Q: The site on the bacterial ribosomal protein bS20 is mostly helical, with acidic and basic side chains scattered among small alanines and larger hydrophobic residues. How does a nanobody cover such a surface while satisfying its polar groups?

The target sequence is: MRNRMNKSKMKTVIHKLDEAVAAGSSDEAKEALRKAISVVAKTASKGTIHKKNASRKISRLTKRVNAMTAAA

The starting nanobody, numbered sequentially along its chain, is: QVQLVESGGGLVQAGGSLRLSCAASGFTVSDNNMYWYRQAPGKEREWVAAIRISSGRTRYADSVKGRFTISRDNAKNTVYLQMNSLKPEDTAVYYCNVLIWDDDDTATYYWGQGTQVTVSA

Computed backbone of the complex, before any changes:
């Protein structure tokens, strides 16, 4: 039950991130990214996923959100 | 196997039009948010357009609003990008993209190989 709820929280935050990107809202996507990073890191500290997999996931999510901002 | 294959790119004069296609396999396009991104030489990849599963609503980057239209054809499992009033600054490799959830609640972003669009002055 507890691991199922931890995975559900991670799924929820990544889904919300994807919805913010789909909505074209850079501000909402940045806030969703902050929450997603926290949940993914916490999920890794509980052993539900490996730390290297968590780091890779965070990097890929970050790049996706950064693609929404105008290049300098 | 999830696969995205873009096509329809080419060389076009400024003011012209192109229609890009993204043929999808291994998932159903109407069940997912679908995206177009682009990457110009020497620049970072840029979000261009999205079509949302929950509402069917479309969204566009400010630089392409009013000129580009994203759409789906469910029978062909294909997403399109209609590009009108093209400008030299639209020159880029265009990629389609999707987020897919695996059975173990792992989310993976898939990208196609891209299709080159070149807009001459």
């Amino acid at each position: 039950m507890r691991n199922r709820m931890n995975k559900s929280k991670m799924k929820t935050v990544i889904h919300k991130l994807d919805e913010a990107v789909a909505a074209g809202s850079s501000d909402e996507a940045k806030e969703a990214l902050r929450k997603a990073i926290s949940v993914v890191a916490k999920t890794a500290s509980k052993g539900t996923i490996h730390k290297k997999n968590a780091s890779r996931k965070i990097s890929r999510l970050t790049k996706r959100v950064n693609a929404m901002t105008a290049a300098a | 196997q999830v696969q995205l294959v873009e096509s329809g790119g080419g060389l076009v004069q400024a003011g012209g039009s192109l229609r890009l296609s993204c043929a999808a396999s291994g998932f159903t396009v109407s069940d997912n948010n679908m995206y177009w991104y682009r990457q110009a030489p020497g620049k970072e990849r840029e979000w261009v357009a999205a079509i949302r599963i929950s509402s069917g609503r479309t969204r566009y980057a400010d630089s392409v609003k009013g000129r580009f239209t994203i759409s789906r054809d469910n029978a062909k499992n294909t997403v399109y990008l209609q590009m009108n009033s093209l400008k030299p600054e639209d020159t880029a490799v265009y990629y389609c993209n999707v987020l897919i959830w695996d059975d173990d609640d792992t989310a993976t972003y898939y990208w196609g190989q891209g299709t080159q669009v070149t807009v001459s002055a």

A: Substitutions in the binder let us explore that, each variant being compared with the working design, the best so far. All structures and binding effects here come from computation rather than experiment.

Q: The binder's N33, in CDR1, hydrogen-bonds to the target's D18 and E19 and rests against A22. What does N33K do?

A: It is predicted to bind much more weakly, with no reliable pose. Lysine complements the acids in charge, but may be too long for this spot.

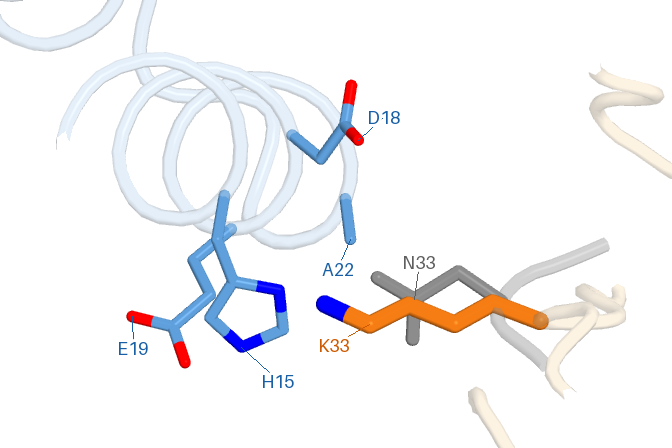
N33K beside the target's H15, D18, E19 and A22, with the old side chain gray, the new one orange and target residues blue. Here and below, any dashes link polar atoms that lie close in one sampled model; the text follows the consensus of the predictions, so the two can differ.

Q: And N33R, replacing the same asparagine beside the target's D18 and E19?

A: This is computed to be strongly unfavorable, and the placement is again uncertain. Arginine is longer still, so it may have the same difficulty.

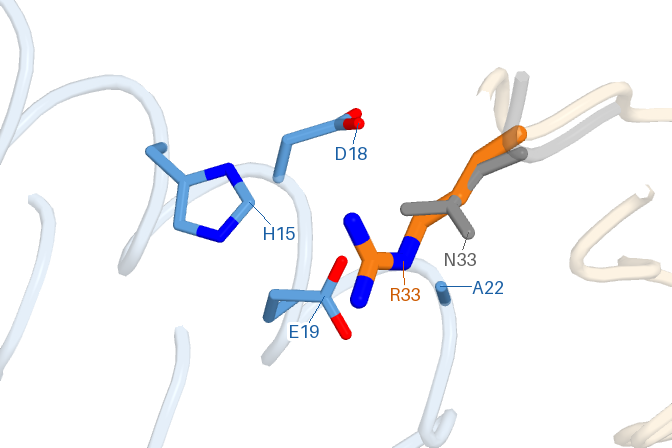
N33R, overlaid on the earlier pose, near the target's D18, E19 and A22.

Q: The binder's R52 in CDR2 forms a salt bridge with the target's E19 and touches A22. In CDR3, N97 hydrogen-bonds to the target's R64, and W101 covers K11, I14 and H15. What about R52F+N97Y+W101Q?

A: Predicted binding is far weaker, and no trustworthy pose emerges. A charge, a compact polar group and a broad ring disappear together, so the blame cannot be divided.

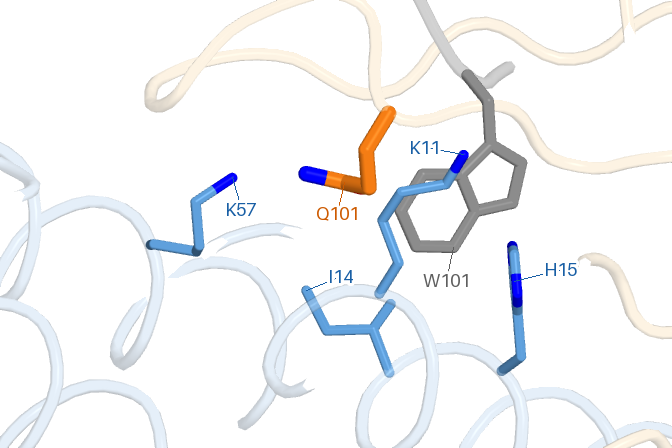
W101Q with the target's K11, I14, H15 and K57.

Q: N33Q keeps the amide that bonds to the target's D18 and E19, adding a methylene. How does it fare?

A: It too is predicted to bind much more weakly, without a dependable pose. Since glutamine is neutral, reach or flexibility seems a likelier problem at 33 than charge.

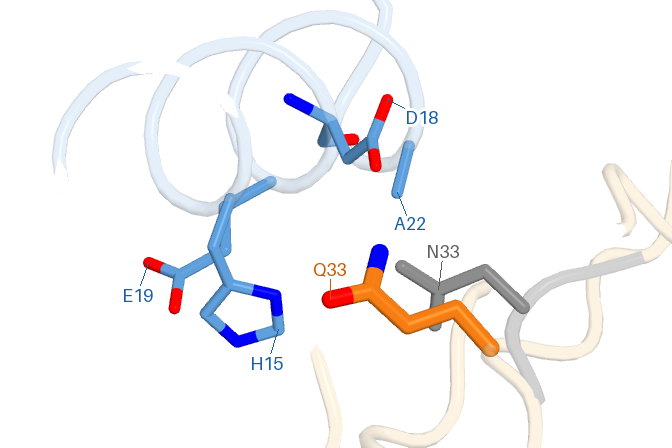
N33Q with the target's H15, D18, E19 and A22.

Q: The binder's Y35, in CDR1, hydrogen-bonds to the side chain and backbone of the target's D18 and also touches V21, A22 and R64. L99, in CDR3, lies against D18. What if both change along with R52, the partner of E19, in Y35F+R52G+L99F?

A: The combination is computed to be highly unfavorable, and its docking is unresolved. Removing polar partners of both target acids could explain that, though no substitution is isolated.

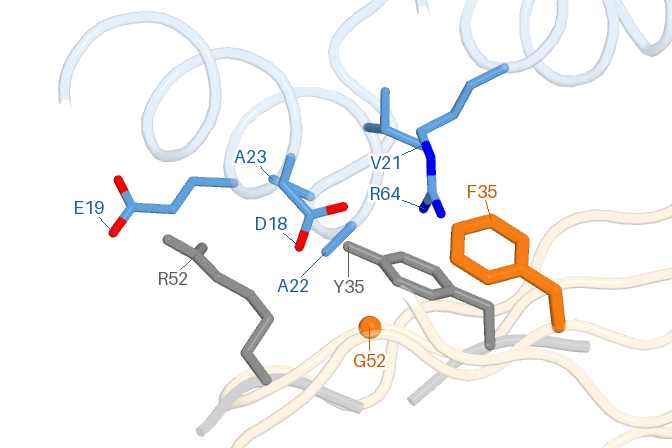
Y35F and R52G with the target's D18, E19, V21, A22 and R64.

Q: A50+L99+W101 of the binder touch, respectively, the target's A22, D18 and the K11, I14, H15 patch. What does A50G+L99Y+W101Y give?

A: Much weaker predicted binding, with no clear pose. Losing the CDR2 methyl, crowding D18 or shrinking the ring could each contribute.

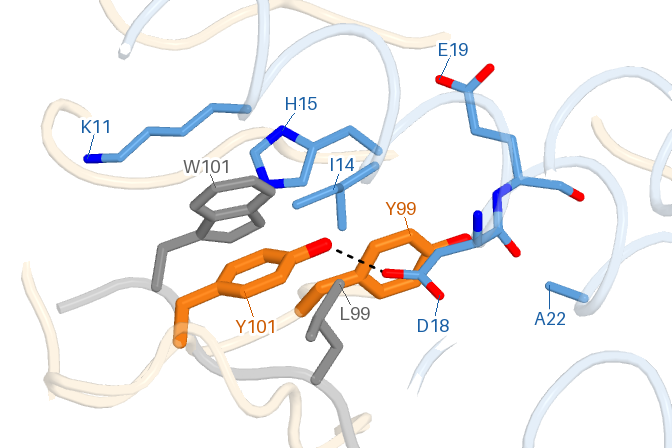
W101Y and L99Y with the target's K11, I14, H15, D18 and A22.

Q: What about R52I alone, where arginine meets the target's E19 and A22?

A: The variant is predicted to bind far more weakly and cannot be placed with confidence. Isoleucine offers nothing to a carboxylate, so the missing salt bridge is a plausible cause.

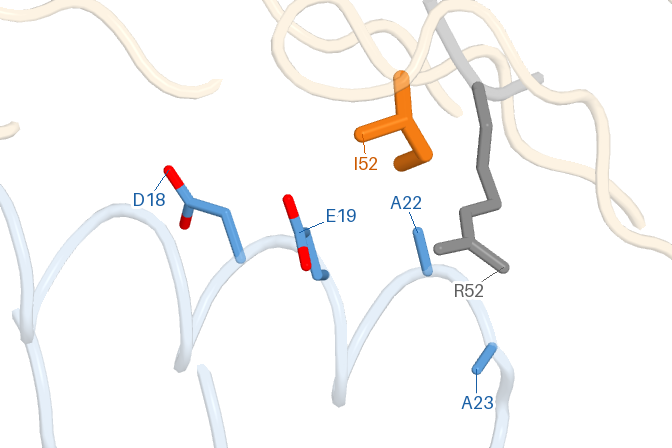
R52I with the target's D18, E19, A22 and A23.

Q: The binder's A107, in CDR3, only grazes the target's I14 and K57. What happens with A107P?

A: It is predicted to bind more tightly and becomes the working design. Proline settles against the target's I14, and the binder's D105 gains contact with K11. The ring probably adds hydrophobic contact while steadying the loop.

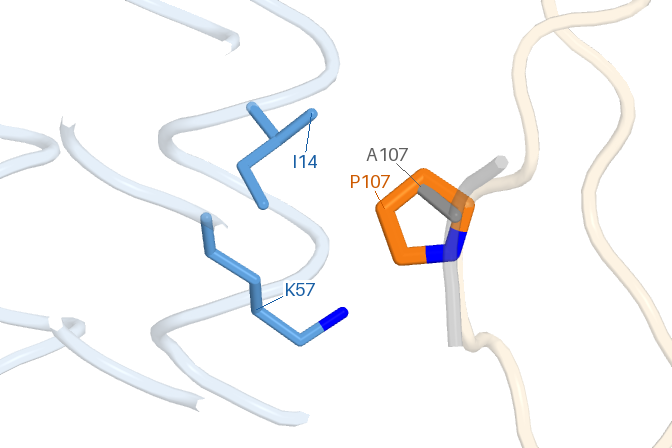
A107P with the target's I14 and K57.

Q: With that proline in place, what does W101Y do to the ring covering the target's K11, I14 and H15?

A: It is computed to be unfavorable. The binder adopts a different pose, with tyrosine touching the target's H15 and D18 and hydrogen-bonding to D18. That bond apparently does not repay the lost coverage of K11 and I14.

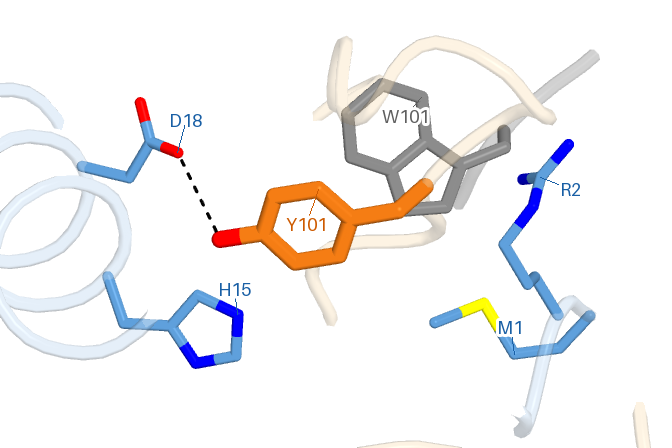
W101Y, with the old binder overlaid on the new pose, near the target's M1, R2, H15 and D18.

Q: R52E reverses the charge facing the target's E19, next to A22. What is the result?

A: Binding is predicted to be weaker. Glutamate still touches A22, but the E19 bridge is gone. The binder's D105 also loses a salt bridge to the target's K11, while its T106 gains a hydrogen bond to K57. Lost charge pairing fits, though the contacts leave unclear why this costs less than isoleucine did.

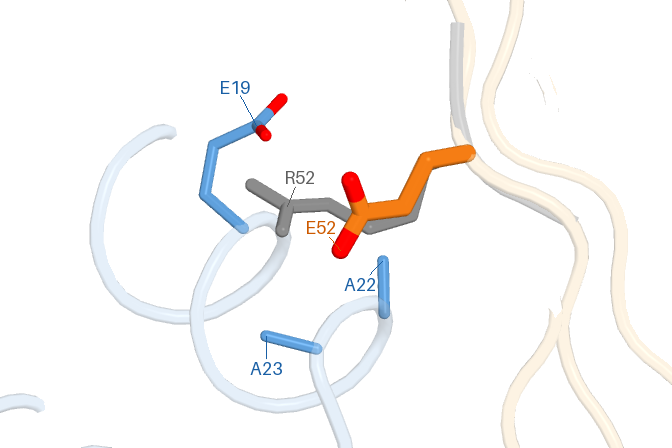
R52E with the target's E19, A22 and A23.

Q: The binder's I53, in CDR2, has no lasting contact with the target. What about I53K?

A: This variant is predicted to bind more tightly, so K53 joins P107 in the working design. Lysine only brushes the target's H15 and E19. Attraction to the nearby acid may help, but such faint contacts do not establish a reason.

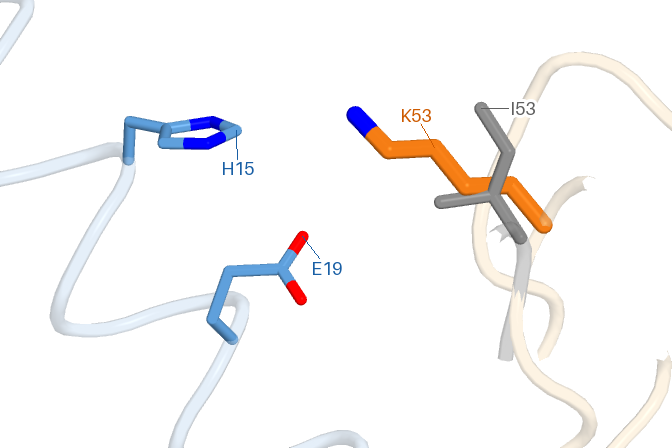
I53K with the target's H15 and E19.

Q: In the binder, D31 of CDR1 makes no regular contact, N33 bonds to the target's D18 and E19, and W101 covers K11, I14 and H15. How does D31S+N33H+W101Y fare?

A: It is computed to be favorable, and all three substitutions carry forward. S31 stays clear of the target. H33 hydrogen-bonds to the target's E19 and lies against E19 and A22, while the binder's R52 leaves A22. Y101 touches only K11. A compact ring may suit position 33, and one fewer acid may help, but neither is isolated. W101Y was unfavorable alone, so either its effect depends on context or the others outweigh it.

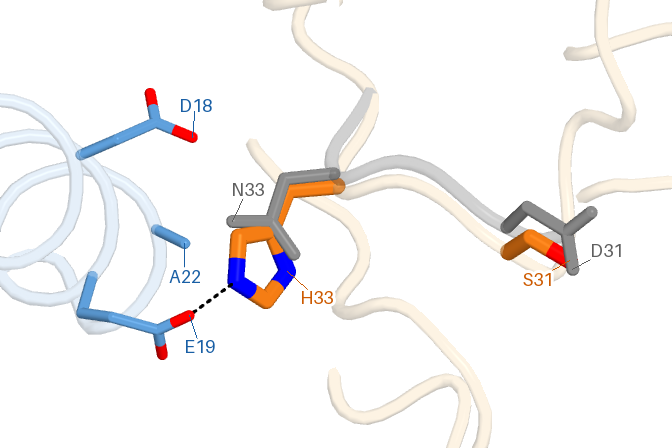
N33H and D31S with the target's D18, E19 and A22.

Q: The binder's Y35 now hydrogen-bonds to the target's D18 side chain and the D18 and A22 backbone, and also touches V21. What does Y35F do?

A: Predicted binding becomes much weaker. The ring still meets V21 and A22, and the binder's R52 regains A22, but the hydrogen bonds and D18 contact vanish. Since only the hydroxyl is removed, it looks like a central anchor.

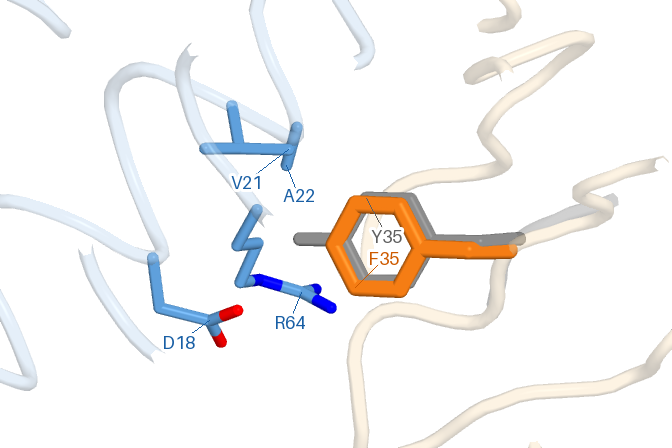
Y35F with the target's D18, V21, A22 and R64.

Q: The binder's Y101 rests against the target's K11. What about Y101I?

A: That is computed to be strongly unfavorable, with no credible pose. A flat aromatic face may lie along the lysine better than a short, branched chain can.

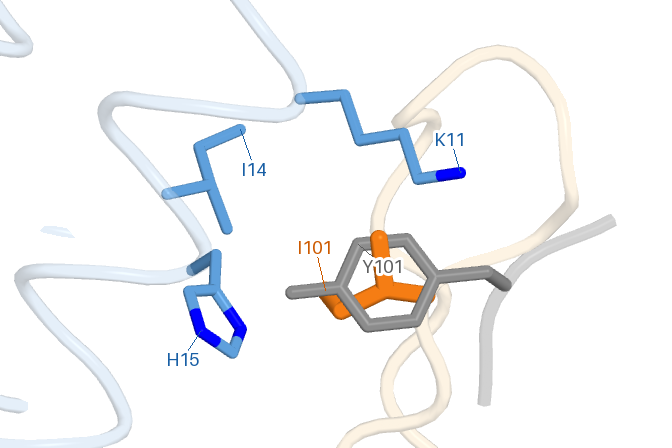
Y101I, overlaid on the earlier pose, near the target's K11, I14 and H15.

Q: And N97W, where the binder's asparagine hydrogen-bonds to the target's R64?

A: It is predicted to bind far more weakly, and the pose is undetermined. Tryptophan lacks the amide oxygen that can accept a bond from arginine, and is probably too bulky here.

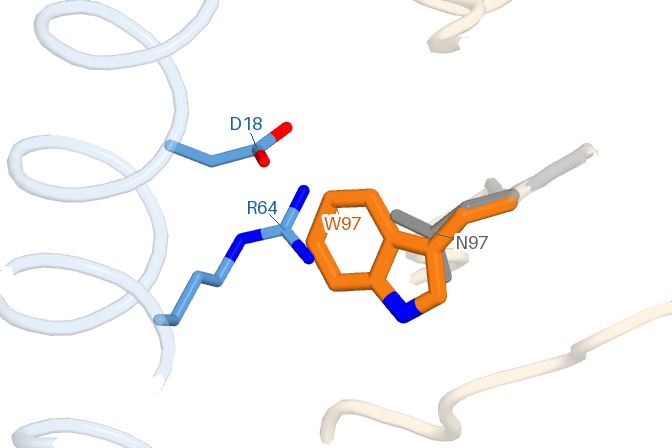
N97W, overlaid on the earlier pose, near the target's D18 and R64.

Q: The binder's R59, in CDR2, hydrogen-bonds to the backbone of the target's A23 and lies along A23 and G24. What does R59N change?

A: The prediction is weaker binding. Asparagine keeps the A23 contacts but misses G24. The binder's Y35 loses its bond to the A22 backbone, while R52 regains contact with A22. Arginine's length may help seat the binder over the helix end.

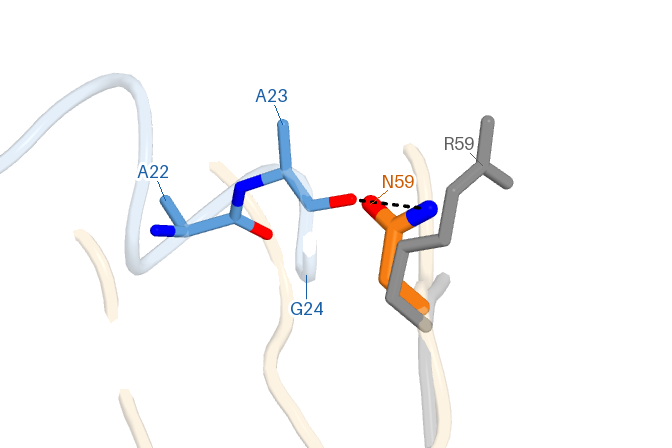
R59N with the target's A22, A23 and G24.

Q: With K53 next door, how does R52N fare, replacing the salt bridge to the target's E19?

A: It is computed to be very unfavorable. Asparagine hardly reaches the target's A22. The binder's K53 takes over the E19 bridge, but its Y109 loses a hydrogen bond to the target's R64. A neighboring charge seems unable to reproduce arginine's geometry.

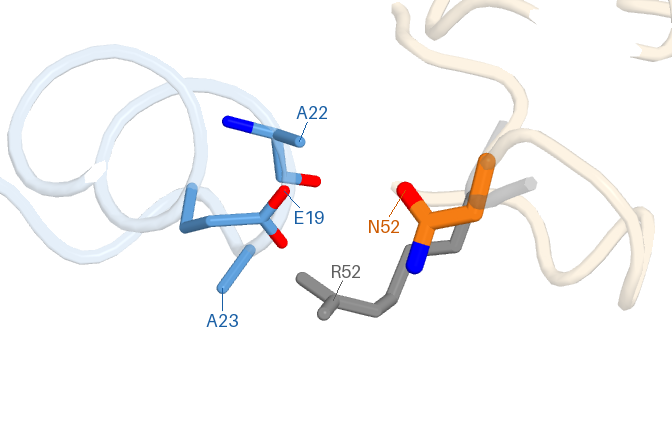
R52N with the target's E19, A22 and A23.

Q: The binder's K53 itself just skims the target's H15 and E19. What about K53F?

A: It is predicted to bind much more weakly, with no settled pose. Lysine outperforms both hydrophobic residues tried here, suggesting that this edge prefers charge, and the bulky ring may also get in the way.

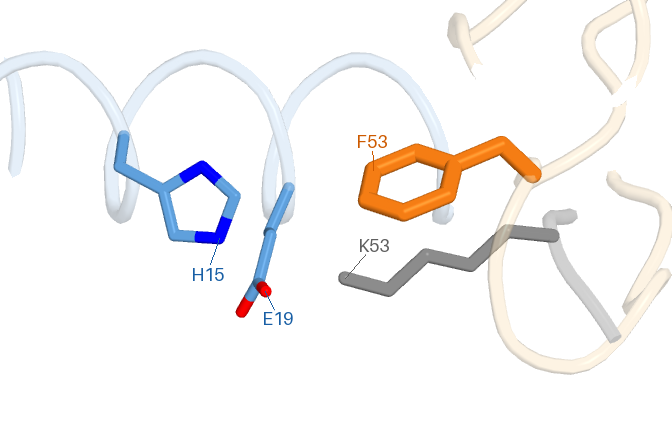
K53F with the target's H15 and E19.

Q: The binder's Y109, in CDR3, lies against the target's R64 and hydrogen-bonds to it. What does Y109D do?

A: The substitution is computed to be strongly unfavorable. Aspartate does form a salt bridge with R64, and the binder's Y101 and T106 gain contacts with I14 and K57. However, the binder's H33 packs less against E19, and Y35 loses its D18 packing and A22 backbone bond. The shorter side chain may pull the binder away from its central contacts.

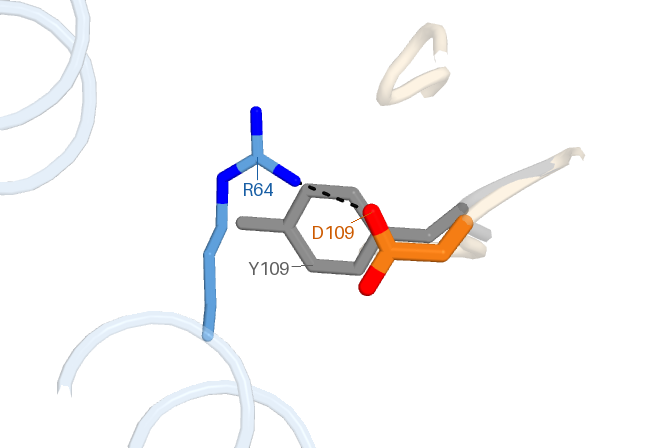
Y109D, with the old binder overlaid on the new pose, near the target's R64.

Q: Which design comes out best overall?

A: The one carrying D31S+N33H+I53K+W101Y+A107P. It is predicted to bind much more tightly than the start, with moderate confidence in its interface.

Its sequence is: QVQLVESGGGLVQAGGSLRLSCAASGFTVSSNHMYWYRQAPGKEREWVAAIRKSSGRTRYADSVKGRFTISRDNAKNTVYLQMNSLKPEDTAVYYCNVLIYDDDDTPTYYWGQGTQVTVSA

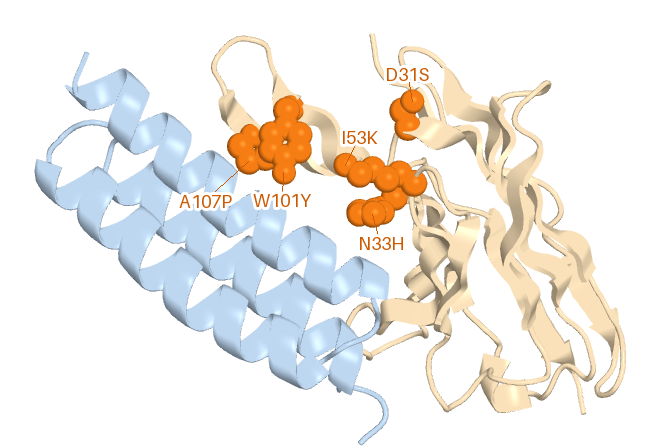
The final complex, with the target pale blue, the binder pale orange and side chains that differ from the start as orange spheres.

Q: What does this target want from a binder?

A: The predictions favor closely fitted polar partners around the target's D18, E19 and A22: the binder's Y35 with its hydroxyl, R52 for the salt bridge, a compact histidine or asparagine at 33, and lysine nearby at 53. The target's R64 suits the small amide of N97 and the ring of Y109, while the long R59 covers A23 and G24. Toward the target's K11 and I14, the models favor an aromatic at 101 and proline at 107, with D105 pairing with K11. The binder's framework Y37 and W47 contact the region around the target's A67, though neither is varied.

The predictions argue against long, flexible side chains at 33, hydrophobic ones at 52 or 53, bulk at 97, and trading a well-seated residue for a charge that merely looks complementary.